Shaping a minibinder against EspC

A tyrosine, with its broad ring and hydrogen-bonding hydroxyl, stands on a loop in an otherwise mostly helical binding site. It belongs to our target, the excreted virulence factor EspC (type VII ESX diderm) from Streptosporangiales.

Target sequence: MENGYTAGWPGIMRGAGAYDDEATHAREVLRRVTEAFARAGRPMGHDHYGAELEKSFPQLKADVIDAFHAHIADLDRTRDGLRVTAAGYRAADAPEA

The binder has 80 residues and two helices, and it starts as: QITLKEVLKMLYPMLREIQAKKADEEEDHDEDRIKMLQPMIHLVKPLIREITEAERRQDALEAEAAKASKKGKGKKKKNN

Computed backbone of the complex, before any changes:
């Protein structure tokens, strides 16, 4: 099934699909992480070590969520770039039709 | 603009500090304080694991993409 272009446009499209699958998975992870933060953020009123962690907790949550969004955006951009590249190769490989 | 790697730099010292405090409370047999620290470990350790795995999976994807690109270039060199 593979031709002399191991990285031909169908293989590039499969690569784009892999990035799309990973972005979908990363979105599921972000959802679970967000829910975990919501549950952990509920130990208000405890004056032990929870109070110290509570001081840095909002910044930690924001940083984690932002980092996952940036990660997902990078996966999406790479998927899109591969799709553009594949379309270009597909057009160049097409017989005169 | 914060990256997953930058978040890991914050998470590792945080986990280390929480674990050190928990070990101190275990020596003192303070079960109530141990119970207060456990949920934070249950949040931070899985975060580190998930982030590390996400980076590892992206590195694998990038390595596959780079390998496929090099194969294509090498085969193009074969003929005119």

Every structure and effect here is a computed prediction, and nothing comes from a binding experiment. Each step mutates the current lead, meaning the best binder so far.

Q: What happens with K21I in the binder's first helix, plus L43H and R57G in its second?

A: Predicted binding is greatly reduced, and the binder cannot be placed reliably. Originally, K21 meets target Y49, L43 rests against target A36, F37 and F57, and R57 forms a salt bridge with target E22. A polar histidine may suit that greasy patch poorly, and glycine may loosen the helix.

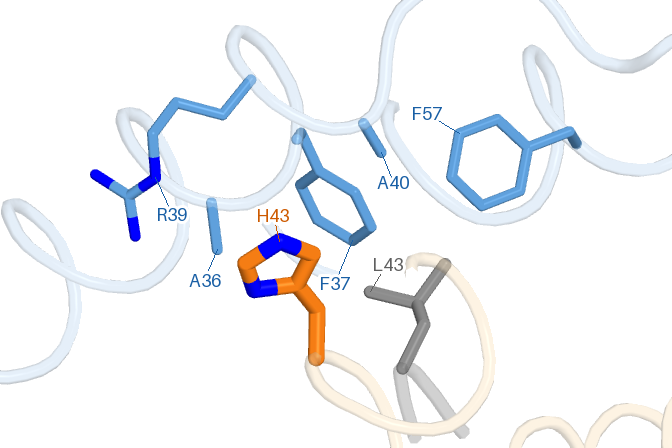
L43H near target A36, F37 and F57, with the old side chain gray, the new one orange and target residues blue. In every panel, a dashed line is a polar contact in that particular model; the discussion ignores those that don't recur across predictions.

Q: How about E25L in the first helix, with E50A and A68V in the second?

A: Predicted binding is reduced. The binder shifts, and L25 touches target Y49 without glutamate's hydrogen bond. A50 loses the salt bridge to target R32 and only grazes target V29. Position 68 has no lasting contact either way, so the lost polar bonds are likelier causes.

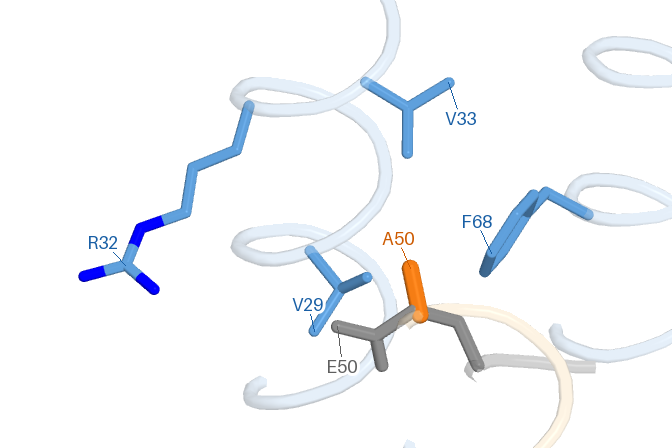
E50A beside target V29 and R32.

Q: What do L43V, R57Q and, in the tail, K75Q do?

A: They sharply reduce predicted binding, leaving no dependable bound structure. Valine is shorter than leucine and less comfortable in helices, while glutamine offers target E22 no charge. K75 originally touches target G4, so any of the three could contribute.

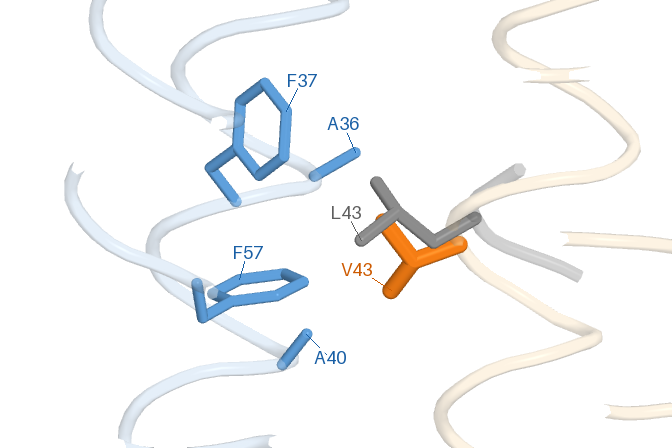
L43V near target A36, F37 and F57.

Q: And M14Y, L43F and A54L?

A: Predicted binding is improved, making this the current lead. Where A54 only brushes target H71, L54 reaches target A26, V29 and F68 in a shifted pose. F43 keeps target A36 and F37 but loses F57, and Y14 retains target L60. Better hydrophobic filling is plausible, though no mutation is tested alone.

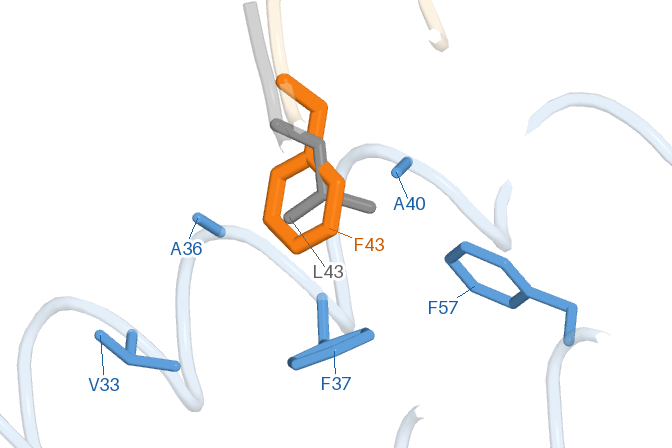
L43F beside target A36, F37 and A40.

Q: What follows from T3N near the binder's start, with R33M and R57E in the second helix?

A: Predicted binding is heavily reduced, with no trustworthy placement. In the current lead, T3 skims target A67, R33 lies against target Y49, and R57 bonds with both target E22 and H25. Glutamate at 57 may repel target E22.

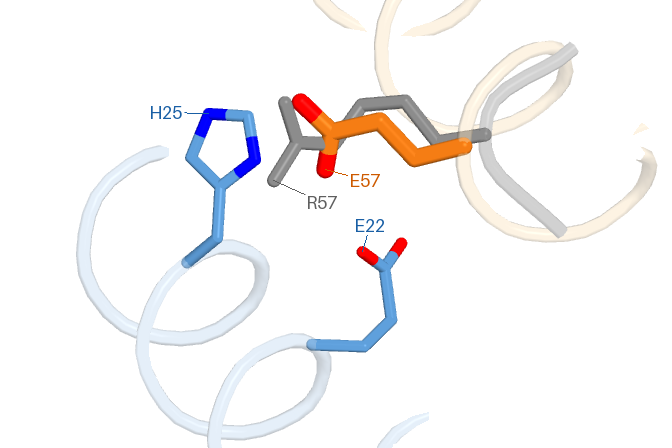
R57E with target E22 and H25.

Q: What about L54Q, R57G and K78L?

A: This trio greatly reduces predicted binding, and the pose becomes uncertain. Glutamine brings a polar group to leucine's hydrophobic patch, and glycine removes the side chain reaching target E22 and H25. K78, in the tail, has no regular partner to lose.

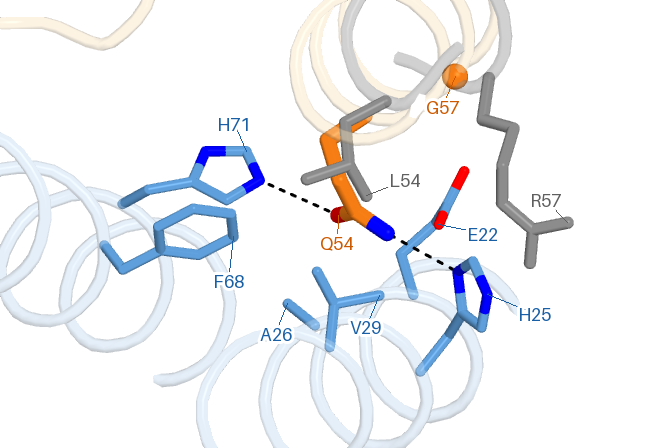
L54Q and R57G among target E22, H25, A26, V29 and F68.

Q: What does R33Q do alone?

A: Predicted binding is strongly reduced. Glutamine loses arginine's contact with target Y49, and the binder moves, bringing its F43 against target F57. The loop contact may help position this particular lead, although it hardly explains so large an effect.

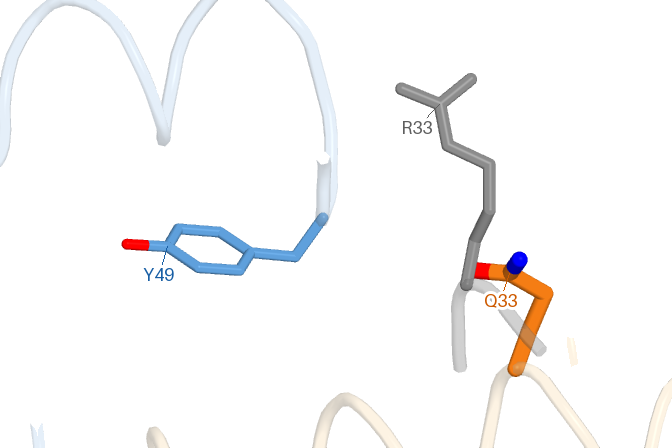
R33Q beside target Y49.

Q: And R57H alone?

A: It reduces predicted binding severely, and no reliable complex emerges. Histidine is shorter, more rigid and mostly neutral, so it may fit poorly where arginine meets target E22 and H25.

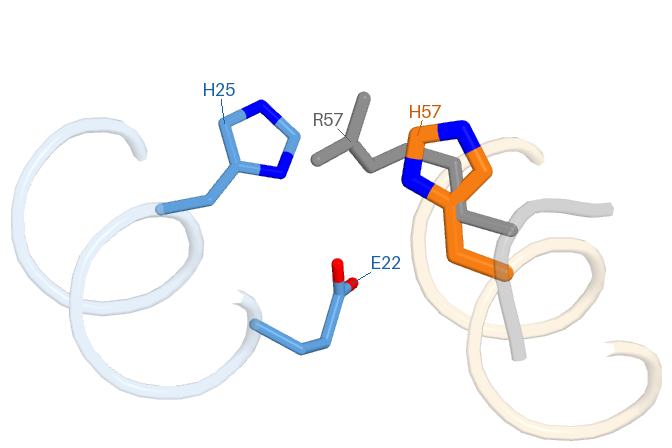
R57H with target E22 and H25.

Q: How do L37R, L47F and K71Q fare along the second helix?

A: Predicted binding is greatly reduced, with the binder's position unresolved. In the current lead, L47 nestles among target V33, F37 and V64, where a ring may be too bulky. L37R adds charge near target L53, which the leucine just grazes, while K71 has no persistent contact.

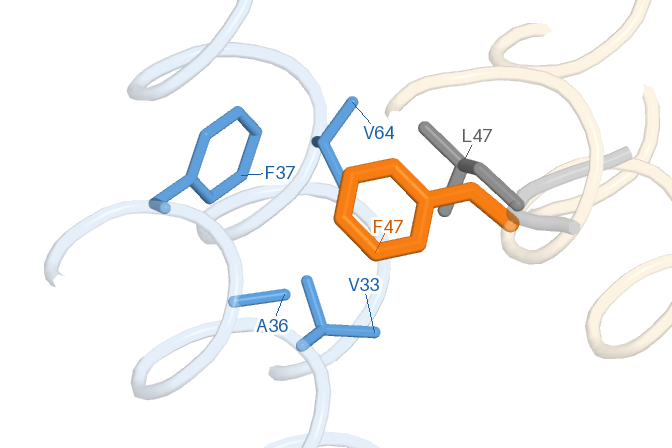
L47F among target V33, F37 and V64.

Q: What comes of Q58K, also in the second helix?

A: Predicted binding is improved, and the mutation joins the current lead. Lysine keeps glutamine's contact with target H71, reaches target L75 and forms a salt bridge with target D74. A long chain with a positive tip seems well suited here. The pose also adjusts, bringing binder Y14 to target L53 and binder E62 near the like-charged target D74.

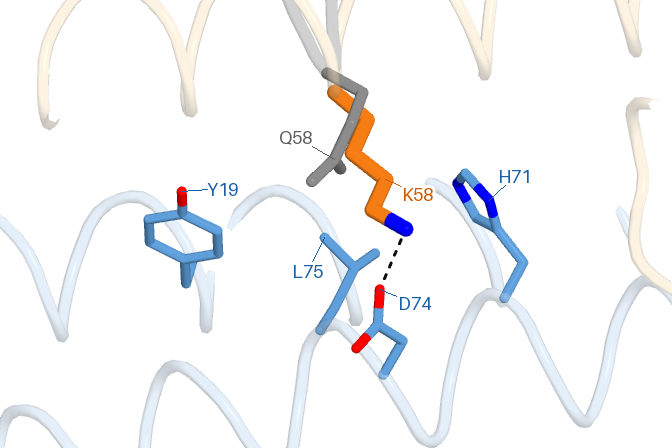
Q58K beside target H71, D74 and L75.

Q: What does R57Y do?

A: Predicted binding is sharply reduced, and the model cannot settle on a pose. Tyrosine cannot reproduce arginine's salt bridge to target E22, and its bulky ring may sit awkwardly beside target H25.

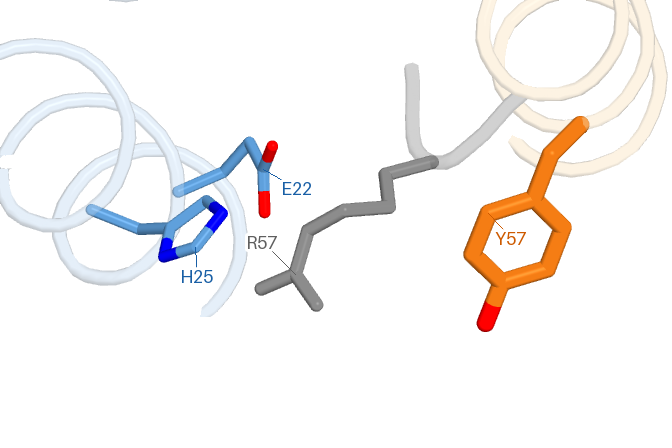
R57Y laid onto the earlier design's pose, near target E22 and H25.

Q: How about P46F and S69T in the second helix, with K77S in the tail?

A: Together they improve predicted binding, and all three are carried forward. P46 makes no consistent contact, whereas F46 lies across target R32, V33 and A36, although binder L47 loses target V64. Removing proline may also steady the helix. Positions 69 and 77 stay off the interface, which points toward F46 without isolating it.

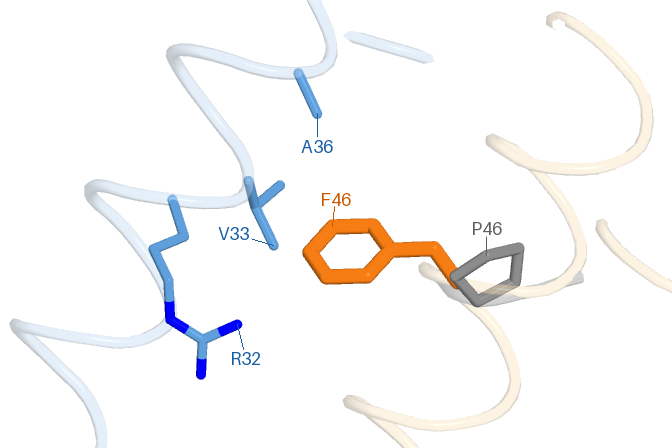
P46F beside target R32, V33 and A36.

Q: What happens with R33Q, E62N and K73P?

A: Predicted binding is essentially unchanged, so the current lead stays. Q33 only brushes target Y49, while N62 trades an unfavorable charge near target D74 for hydrogen bonds to target Y19. Position 73 remains free in the tail. Binder E55 and L61 also gain hydrogen bonds, with no evident net benefit.

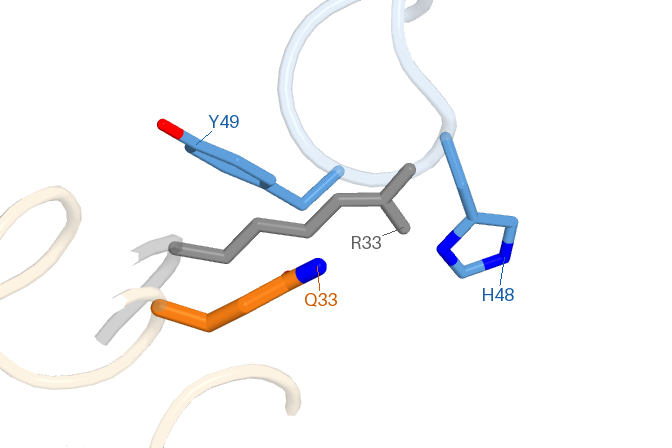
R33Q near target H48 and Y49.

Q: And R33Q by itself on this lead?

A: This time predicted binding is about unchanged, and the mutation is not kept. Glutamine gives up target Y49 for a faint touch on target H48. The same mutation is costly earlier, so the changes adopted since may make the loop contact dispensable.

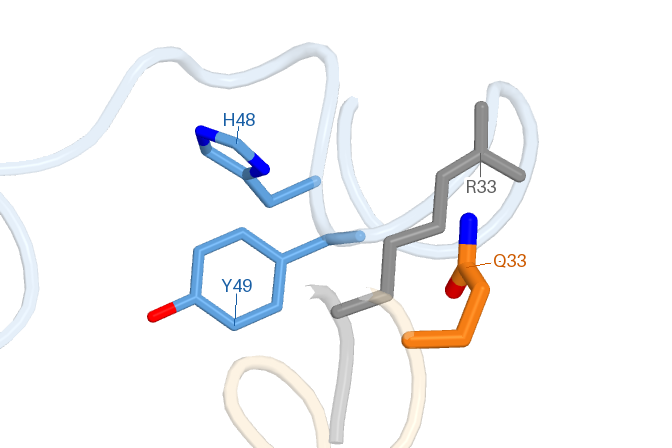
R33Q with target H48 and Y49.

Q: What does A68K do, late in the second helix?

A: It leaves predicted binding roughly unchanged, and the current lead stands. Alanine scarcely reaches target G11 and lysine finds no stable partner, suggesting a peripheral position.

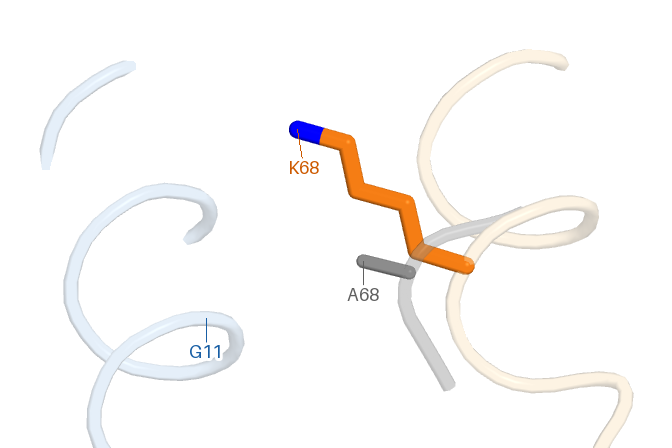
A68K near target G11.

Q: What about I2M in the opening loop, V7H in the first helix and M36F in the second?

A: Predicted binding is greatly reduced. I2 contacts target D63 and A67, but M2 merely skims the latter. Position 7 moves from target V64 to D63, position 36 moves from target M44 to P43, and binder L37 loses target Y49. Several disrupted hydrophobic contacts may add up.

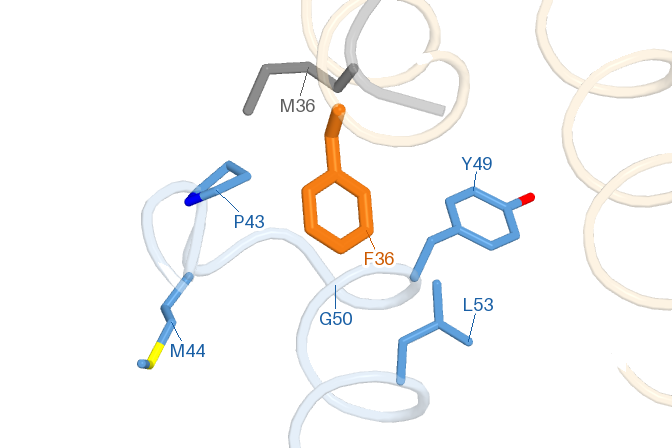
M36F near target P43, M44 and Y49.

Q: How do R33E, R57L and G74Q fare?

A: Predicted binding is about unchanged, and none is adopted. E33 only grazes the target loop around Y49, and Q74 loses glycine's faint contact with target Y5. L57 still leans on target E22, but without the salt bridge or the hydrogen bond to target H25. Those bonds therefore seem dispensable here, perhaps because leucine suits the helix and this lead has more support elsewhere.

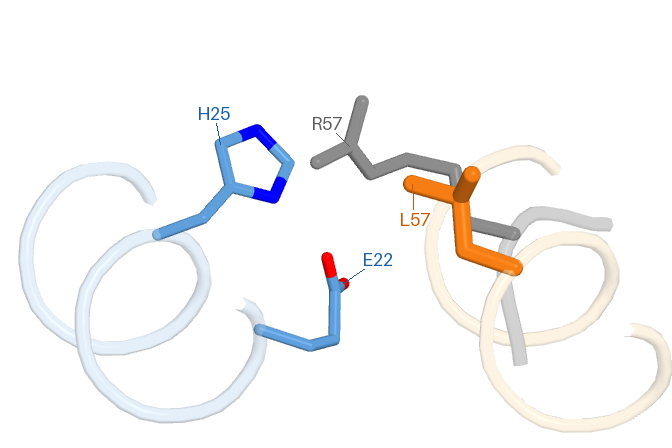
R57L with target E22 and H25.

The best design overall carries M14Y, L43F, P46F, A54L, Q58K, S69T and K77S. Its predicted binding is greatly improved over the start, and its interface is modelled with confidence.

Final sequence: QITLKEVLKMLYPYLREIQAKKADEEEDHDEDRIKMLQPMIHFVKFLIREITELERRKDALEAEAAKATKKGKGKKSKNN

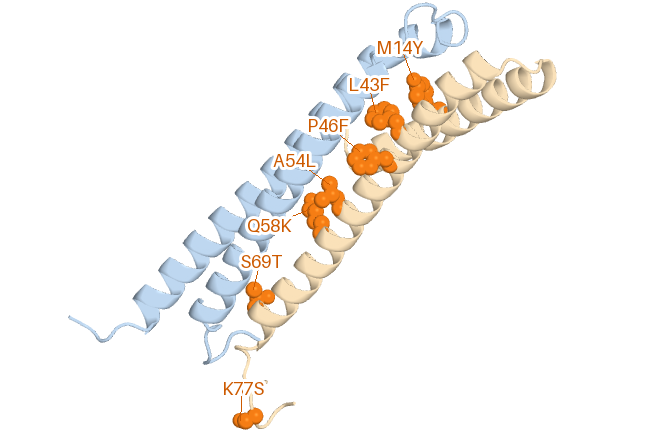
The final complex, with the target pale blue, the binder pale orange and side chains that differ from the start as orange spheres.

So what does this target want? The predictions favor a hydrophobic stripe along the binder's second helix: phenylalanines at 43 and 46 and leucines at 47 and 54, covering target A26, V29, V33, A36, F37 and F68. Binder I2, L4, V7, L11 and Y14 add contacts from target L53 to H71. Complementary charges flank the stripe, with binder E50 at target R32, binder R57 at target E22, and binder K58, the only gain tested alone, at target D74.

The predictions disfavor histidine or tyrosine at 57, although leucine is tolerated in one later combination, and the need for binder R33 likewise depends on the design around it. On the less direct evidence of grouped mutations, they also argue against polar residues at 7, 43 and 54, shorter side chains at 43 and 50, a ring at 47, and glycine, glutamine or glutamate at 57.